# Fitting a minibinder to a SWIM-type domain-containing protein

The surface this binder covers is mostly helical: a run of alanines interrupted by a methionine and an arginine, with a phenylalanine in a loop at one end and a tryptophan on a second helix alongside. It belongs to a SWIM-type domain-containing protein from Opitutae, and the sequence may represent just one domain.

Target sequence: MFSAAKDAMASRAAQAYLNNRIARYGRLQELRIDSRARTMEGTCLLDGERTPITIQVERYEISERDGAKYLTMHRCRCARPWLQNLLRDFVEGRSVELPAWAAAAL

Starting binder, 83 residues: SLAALRSVAETWLTFVKVYKRKGWDTDYSELVDEAKGKGVSEENIDVMKLVFKGKSEEEAKKLGEELIEIAEELLKEIDEEEQ

Here is the predicted structure of the unmutated complex.
Amino acid sequence: MFSAAKDAMASRAAQAYLNNRIARYGRLQELRIDSRARTMEGTCLLDGERTPITIQVERYEISERDGAKYLTMHRCRCARPWLQNLLRDFVEGRSVELPAWAAAAL
Amino acid sequence: SLAALRSVAETWLTFVKVYKRKGWDTDYSELVDEAKGKGVSEENIDVMKLVFKGKSEEEAKKLGEELIEIAEELLKEIDEEEQ
């Protein structure tokens, strides 16, 4: 299926990209993007912890402005209340410009 | 756009095929130079570097062969969509 191959490619690249950026804090063990549902789910092992935590983005949006594509994440969820509050306060609703490979795949 | 998606898939496929042809134990600097010579953009090379970072020869082979299959399937689907 067209969407599945695209999502697999995007998920592998995004996982590697994010792991490079979050290396000081932890490691993203899995990342799954579902571009039909506009959802993302990742499993992250934070430094100093023994149990991974699942972070879910229940909806994301892609918008376009001046020829560039932007990602906005809505309703970020996880089981740890402090992290959910952090995601709500600093991640939800913020627009992030996508690199070209991500703009093509999402 | 389908054109942009095709370009990304073709670029990644080109990189991984260079890797496979030279051998999964090949020095990464040789891969980058040849991929640039074949027109792979710096941004896509950087992504591929991150994807293969820290992989053993066996892990790189398994991942590389999987990525070839995914990219080839995606390109077939793009061709079908454009018909």
């Amino acid at each position: 299926m067209f969407s599945a191959a695209k999502d697999a490619m995007a998920s592998r690249a995004a996982q590697a990209y994010l792991n490079n950026r979050i290396a000081r804090y932890g490691r993203l063990q899995e990342l799954r993007i579902d571009s039909r549902a506009r959802t993302m789910e990742g499993t992250c092992l934070l430094d100093g912890e023994r149990t991974p935590i699942t972070i879910q983005v229940e909806r994301y949006e892609i918008s376009e402005r001046d020829g560039a594509k932007y990602l906005t994440m809505h309703r970020c969820r996880c089981a740890r209340p402090w992290l959910q509050n952090l995601l709500r306060d600093f991640v939800e609703g913020r627009s992030v410009e996508l690199p070209a490979w991500a703009a093509a795949a999402l | 756009s389908l054109a942009a998606l095709r370009s990304v898939a073709e670029t990644w496929l080109t990189f991984v095929k260079v890797y496979k042809r030279k051998g999964w134990d090949t020095d990464y600097s040789e891969l980058v130079d040849e991929a640039k010579g074949k027109g792979v953009s710096e941004e896509n090379i950087d992504v591929m570097k991150l994807v293969f970072k820290g992989k053993s020869e066996e892990e790189a082979k398994k991942l590389g062969e999987e990525l070839i299959e995914i990219a080839e399937e995606l390109l077939k689907e793009i061709d079908e969509e454009e018909q």

Every structure and every change in binding described here comes from computation, not from experiment.

Binder helix 1 lies against target F2, M9 and W101. Helix 3 spans target W101, A16 and N20, while helix 4 follows the target from F2 to R12. Each mutant is built on, and compared with, the best design so far, called the template. Edits are always in the binder.

## The end of the site around target F2

Computed against the starting template, R21→E with L74→V is positive for binding. Binder position 21, on helix 1, has no lasting contact with the target either way. On helix 4, L74 reaches target F2, A5, K6 and M9, whereas valine keeps just A5 and K6. Nearby, binder E81 meets target F2, I78 leaves it, and E77 lets go of target M1. The smaller side chain may let the helix settle differently, though neither edit is tested alone. Both enter the template.

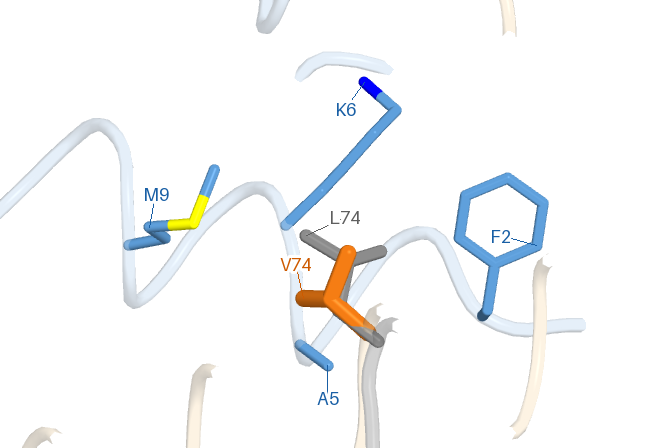
L74→V beside target F2, A5, K6 and M9, with the old side chain gray, the new one orange and target residues blue. Here and below, any dashes link polar atoms that lie close in one sampled model; a bond that most other predictions lack is treated as absent in the text.

L5→I with E81→Q is predicted to weaken binding. On helix 1, isoleucine keeps leucine's contacts with target F2 and K6 but trades A105 for A104. At the end of helix 4, glutamine only grazes target F2, which binder I78 now touches. Isoleucine branches close to the backbone and may fit less well, but either edit could be responsible. The template stands.

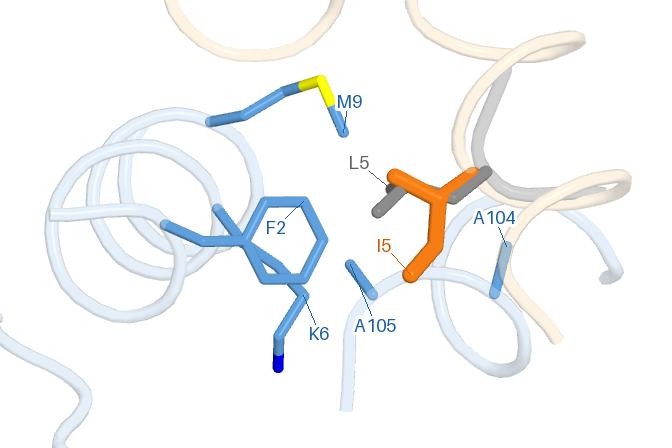
L5→I among target F2, K6, M9, A104 and A105.

Modelled engagement of the target by the L2→V mutant persists essentially unchanged. Leucine, at the start of helix 1, rests on target F2, and the shorter valine falls away from it. That contact appears dispensable, but removing it gains nothing, so leucine stays.

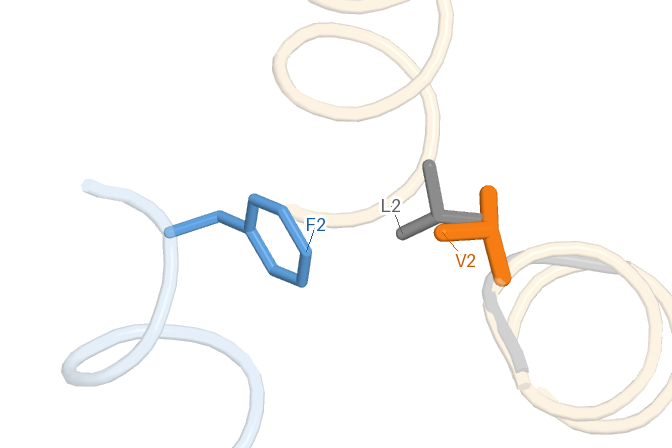
L2→V next to target F2.

Against the target, L2→F with E66→D is predicted to perform on par with the template. The binder's new phenylalanine meets target F2 as leucine does, and binder I78 joins in. On helix 4, aspartate preserves the salt bridge to target R12 despite being shorter than glutamate. Both replacements seem tolerated, and neither is kept.

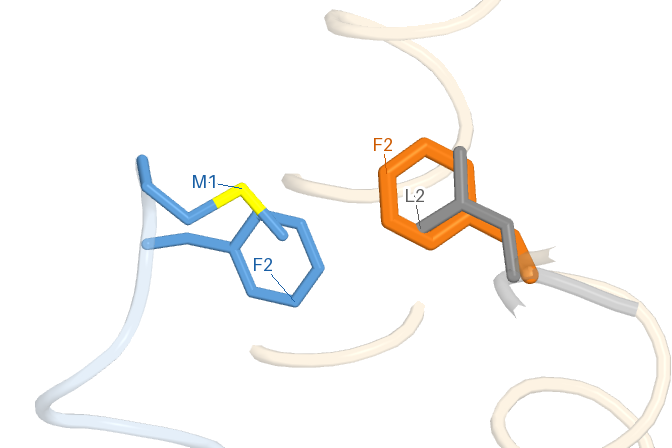
L2→F beside target M1 and F2.

## Target M9 and the helices around it

With W12→F, the binder is predicted to grip the target better. This helix 1 residue lies against target M9 and A13 before and after, so the contacts alone do not explain the gain. A smaller ring without tryptophan's polar NH may sit more comfortably against methionine and alanine. As the only edit, it earns the credit and joins the template.

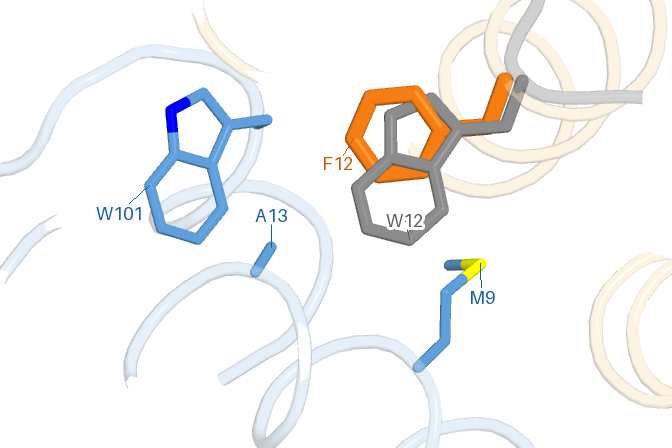
W12→F with target M9, A13 and W101.

Computed against the template, I70→V is strongly negative for binding. Isoleucine on helix 4 covers target A8 and M9. Valine retains only M9, and binder L67 also loses touch with target R12. The two side chains differ by a single carbon, but a target alanine offers little reach of its own, so the binder probably has to supply the length. I70 stays.

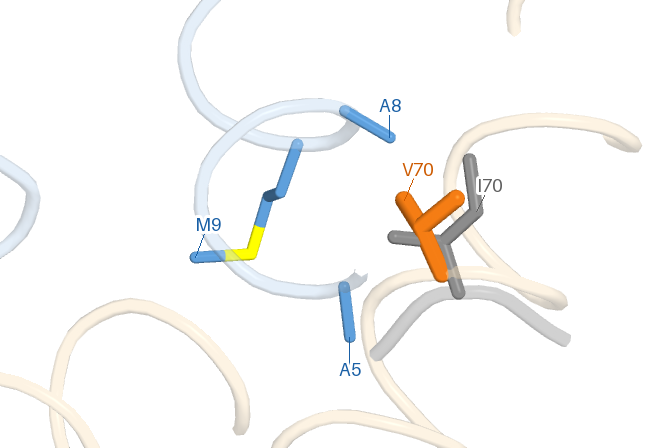
I70→V facing target A5, A8 and M9.

A9→K, V74→I and E77→V together greatly weaken predicted binding. In the template, binder A9 on helix 1 touches target M9, while V74 and E77 on helix 4 touch target A5 and F2. The mutant cannot be placed reliably on the target, so its contacts are unknown. A long, charged lysine beside the methionine is a plausible problem, but not an isolated one. All three edits are dropped.

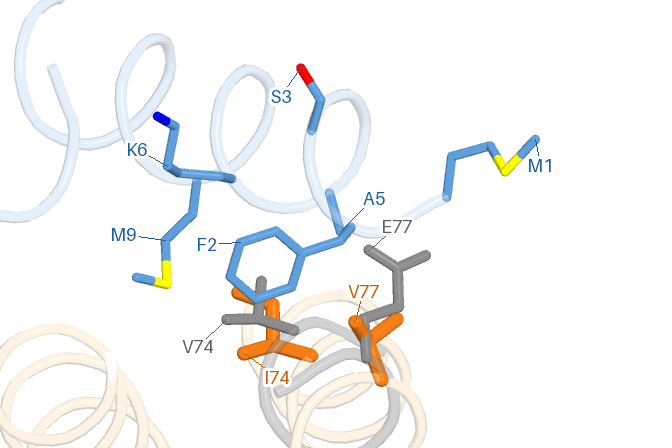
V74→I and E77→V near target M1, F2, A5, K6 and M9.

For the mutant with E43→L, L63→Y and E81→F, modelled engagement wanes sharply. On helix 3, E43 hydrogen-bonds to the backbone of target A100. Leucine still touches that residue, but its side chain cannot form the bond. On helix 4, tyrosine leans on target R12 where L63 only brushes it, and F81 loses even glutamate's slight contact with target F2. The missing hydrogen bond is a reasonable suspect among the three changes. The template is retained.

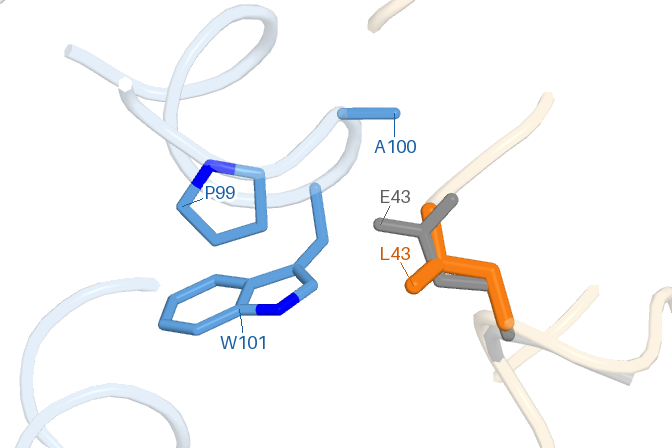
E43→L beside target P99, A100 and W101.

The mutant carrying L5→A, E43→H and E77→L is predicted to perform far worse than the template. It has no trustworthy docked arrangement, so only the old contacts can guide us: binder L5 against target F2, K6 and A105, E43 bonded to the A100 backbone, and E77 against target F2. Alanine removes much of a hydrophobic side chain, and histidine is a poor mimic of glutamate. Any of the edits could contribute, and none is kept.

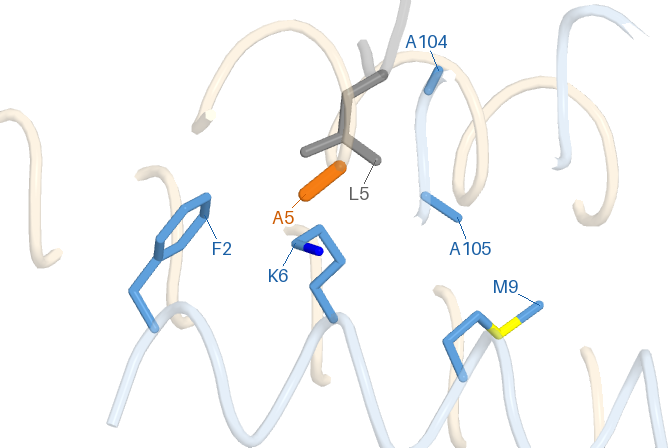
L5→A among target F2, K6, M9, A104 and A105.

## Along the target helix from A5 to N20

With L63→K, A71→L and E73→V, all on helix 4, the binder is expected to grip the target better. Leucine at 71 reaches target M9, which alanine does not. Valine at 73 keeps the contact with target A5, now offering it a nonpolar partner. Lysine at 63 puts a positive charge near target R12, normally unfavorable, and binder A9 and L50 lose contact with target M9 and Y17, respectively. Improved hydrophobic packing may outweigh those costs, though the edits cannot be separated. All three are carried forward.

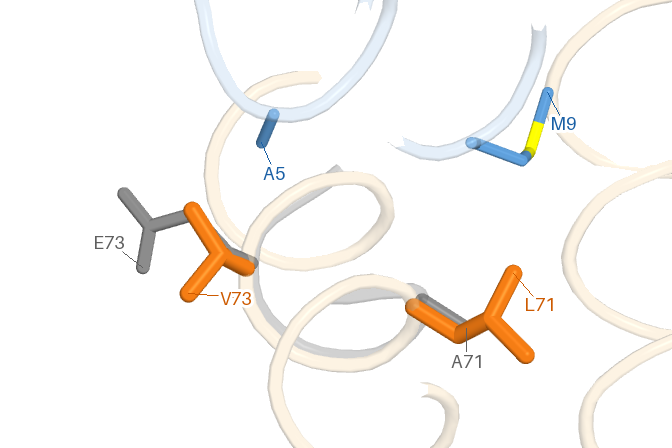
E73→V and A71→L facing target A5 and M9.

In the computed comparison, L50→P, I70→E and V74→L are heavily negative for binding, and no dependable complex emerges. The template's L50, on helix 3, covers target A16 and N20, its I70 covers A8 and M9, and its V74 meets A5. Proline tends to disrupt a helix, while glutamate brings charge to a nonpolar patch. Either seems a likelier cause than leucine at 74, which the starting design accommodates. The mutant is discarded.

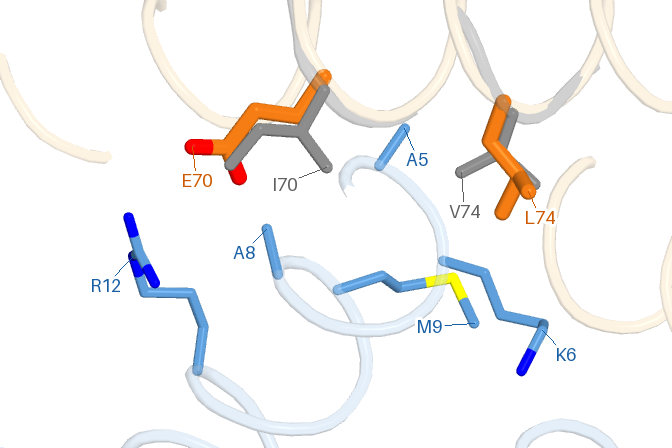
I70→E and V74→L, laid onto the earlier design's pose, with target A5, K6, A8, M9 and R12.

L2→I, L50→R and E81→A also greatly weaken predicted binding, leaving the binder's placement uncertain. In the template, L2 touches target F2 and E81 just grazes target M1. Since position 2 tolerates valine and phenylalanine, suspicion falls more on replacing L50, over target A16 and N20, with a long, charged arginine. That remains an inference, and the template stands.

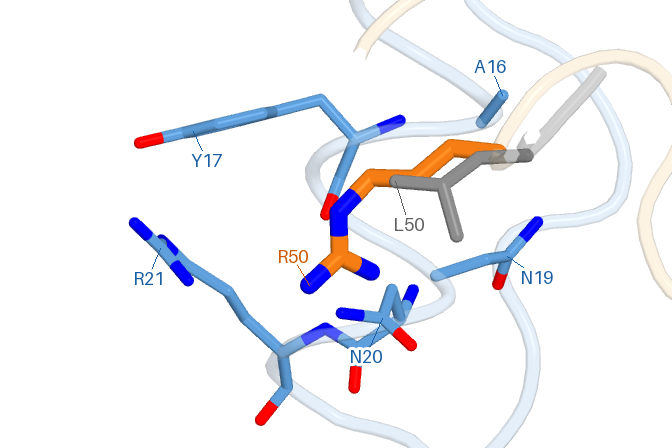
L50→R, laid onto the earlier design's pose, near target A16, Y17, N20 and R21.

## The rim and the surfaces beyond it

Predicted engagement holds about steady with K17→Q, Y19→R and K49→M. The first two sit on helix 1 and the third on helix 3. None makes a persistent contact with the target before or after, which fits the flat result. They are not adopted.

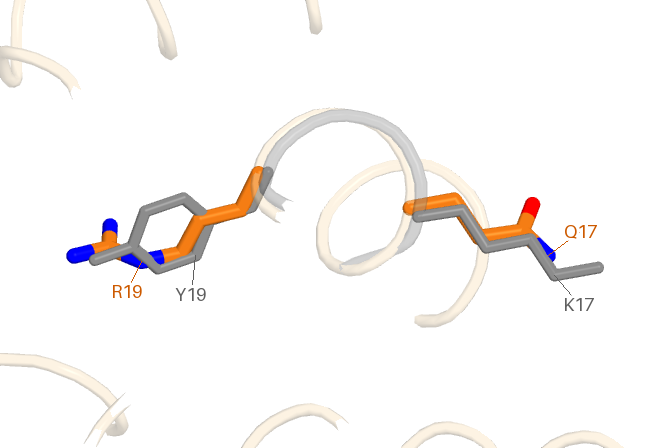
K17→Q and Y19→R, with no target residue close enough to draw.

The Y28→K mutant performs on par with the template in the prediction. This position lies on helix 2, away from the interface, so exchanging an aromatic ring for a positive charge alters no contact with the target. Tyrosine stays.

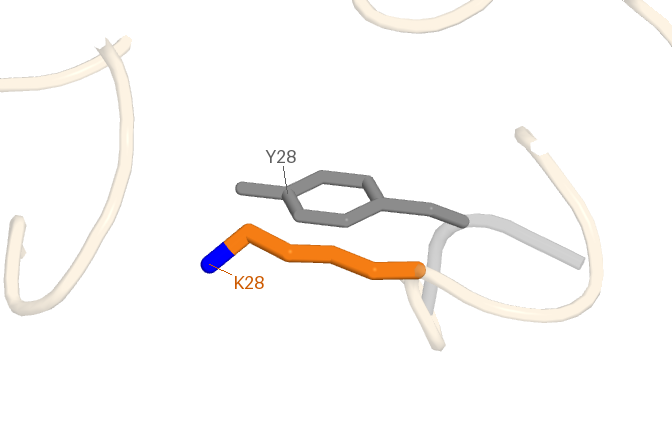
Y28→K, with no target residue within drawing range.

With L5→M and E81→R, the binder is predicted to grip the target worse. Methionine keeps target F2 and K6 but loses A105. Arginine rests on target F2 where glutamate skims M1, and binder E77 picks up M1. Isoleucine at position 5 also loses target A105, suggesting that leucine's shape suits this spot, but both mutants change position 81 as well. Neither edit is kept.

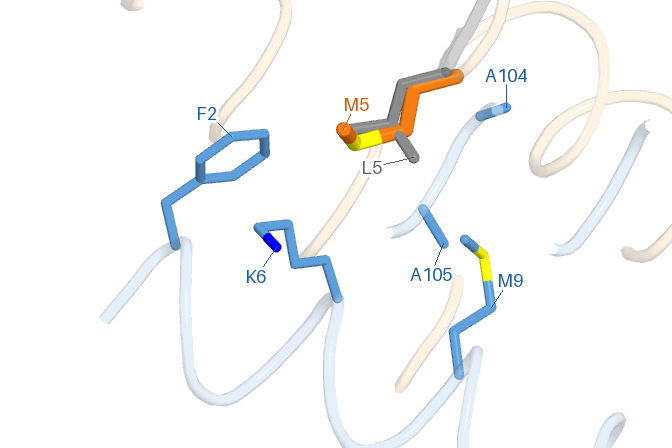
L5→M among target F2, K6, M9, A104 and A105.

Computed against the template, T11→Q, K49→M and K61→R are positive for binding. These positions, on helices 1, 3 and 4, have no sustained contact with the target in either design, so the contacts offer no explanation. An indirect effect on the binder's fold is possible, and K49→M has already appeared in a neutral mutant. All three enter the template.

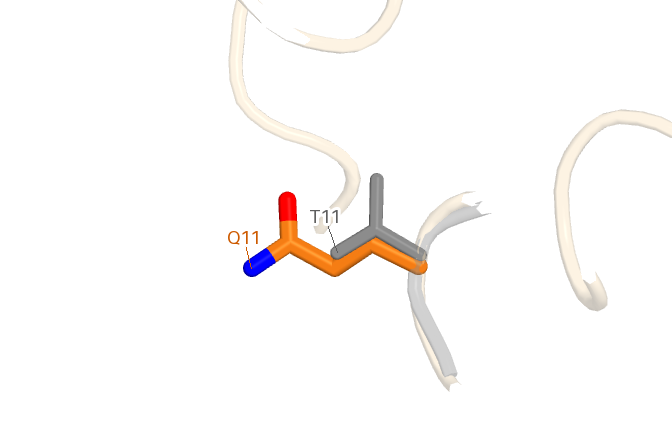
T11→Q, with no target residue near enough to show.

K76→E leaves predicted binding about as it is. Although it sits on helix 4, neither side chain engages the target, which presumably is why reversing the charge matters so little. Lysine remains.

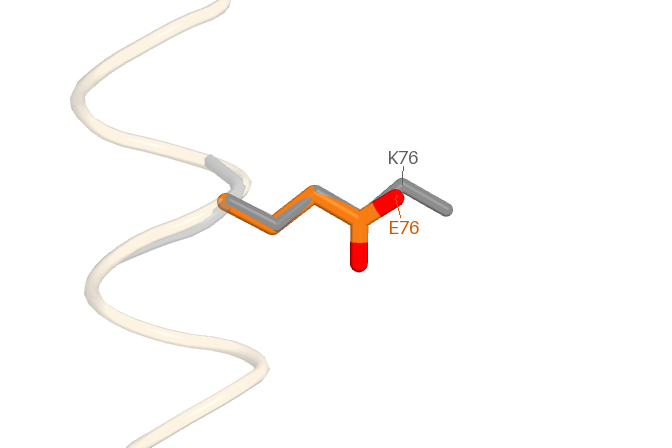
K76→E, with no target residue close enough to draw.

Modelled engagement is much the same with A3→K, K63→E and L71→I. Binder position 3, on helix 1, stays clear of the target. Glutamate at 63 replaces the like-charge pairing with a salt bridge to target R12, and isoleucine at 71 still meets target M9. Binder A9 and V74 gain contact with M9, while I70 loses R12. The appealing salt bridge brings no net gain in this company, perhaps because binder E66 already pairs with that arginine. The template is unchanged.

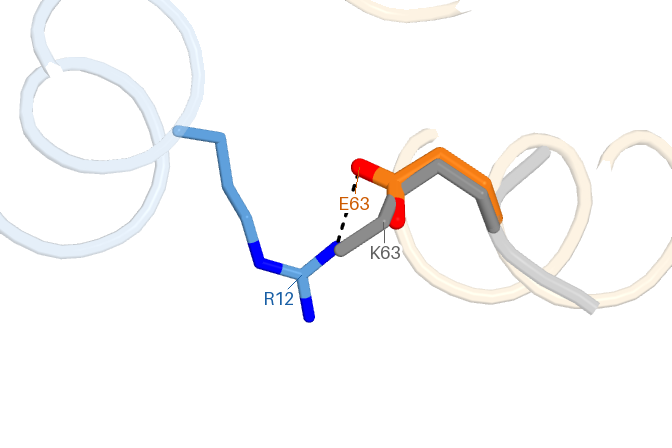
K63→E next to target R12.

The A4→G mutant is predicted to perform about as well as the template. Both residues, early in helix 1, only skim target A104, and binder V74 gains a contact with target K6. The lost methyl group seems to contribute little, and the edit is not adopted.

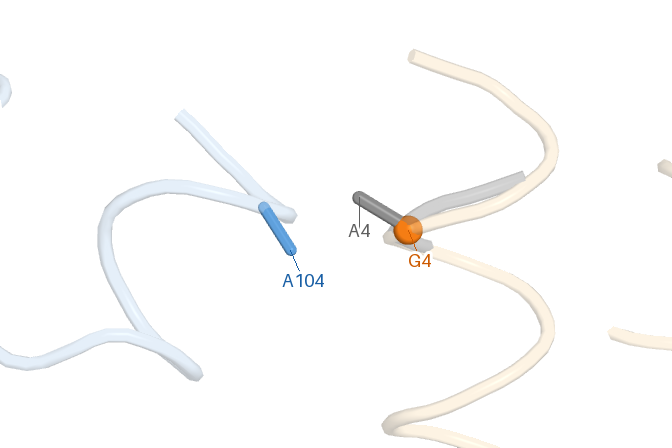
A4→G beside target A104.

## The interface as a whole

The best design carries T11→Q, W12→F, R21→E, K49→M, K61→R, L63→K, A71→L, E73→V and L74→V. It is predicted to bind far better than the starting design, and its interface is modelled with confidence.

Final binder: SLAALRSVAEQFLTFVKVYKEKGWDTDYSELVDEAKGKGVSEENIDVMMLVFKGKSEEEARKKGEELIEILEVVLKEIDEEEQ

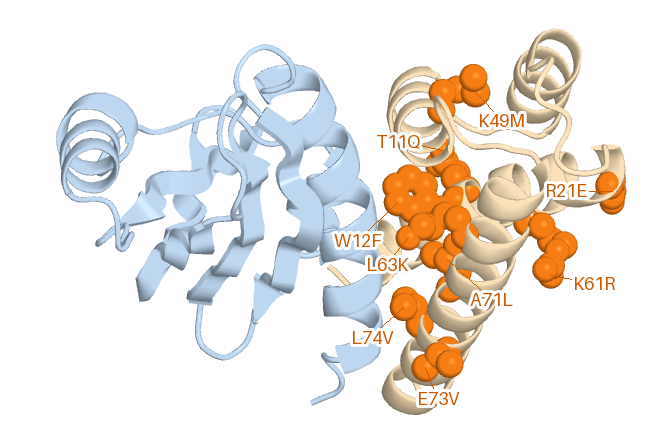
The final complex, with the target pale blue, the binder pale orange and side chains that differ from the start as orange spheres.

The predictions favor well-fitted hydrophobic side chains around target M9 and the neighboring alanines. The clearest evidence comes from single edits: phenylalanine over tryptophan at binder position 12, and isoleucine over valine at 70. Leucine at 71 and valines at 73 and 74 arrive in favorable combinations and cover target M9 and A5. Binder V8 and V47 lie against target W101, and V51 against A16, but none of these is varied.

With less certainty, since they change only alongside other positions, the predictions favor keeping binder L5 between target F2 and A105, L50 over A16 and N20, E43 bonded to the A100 backbone, and E77 and E81 near target F2. Either acidic residue at 66 can pair with target R12, while position 63 accepts either charge, and positions 2, 4, 28 and 76 look forgiving.

What the predictions discourage is shortening I70 and, more tentatively, putting charge into the hydrophobic contacts at binder 9, 50 or 70, placing proline in helix 3, or giving up the hydrogen bond at 43. On this surface, the fit of a side chain appears to matter more than how many neighbors it touches.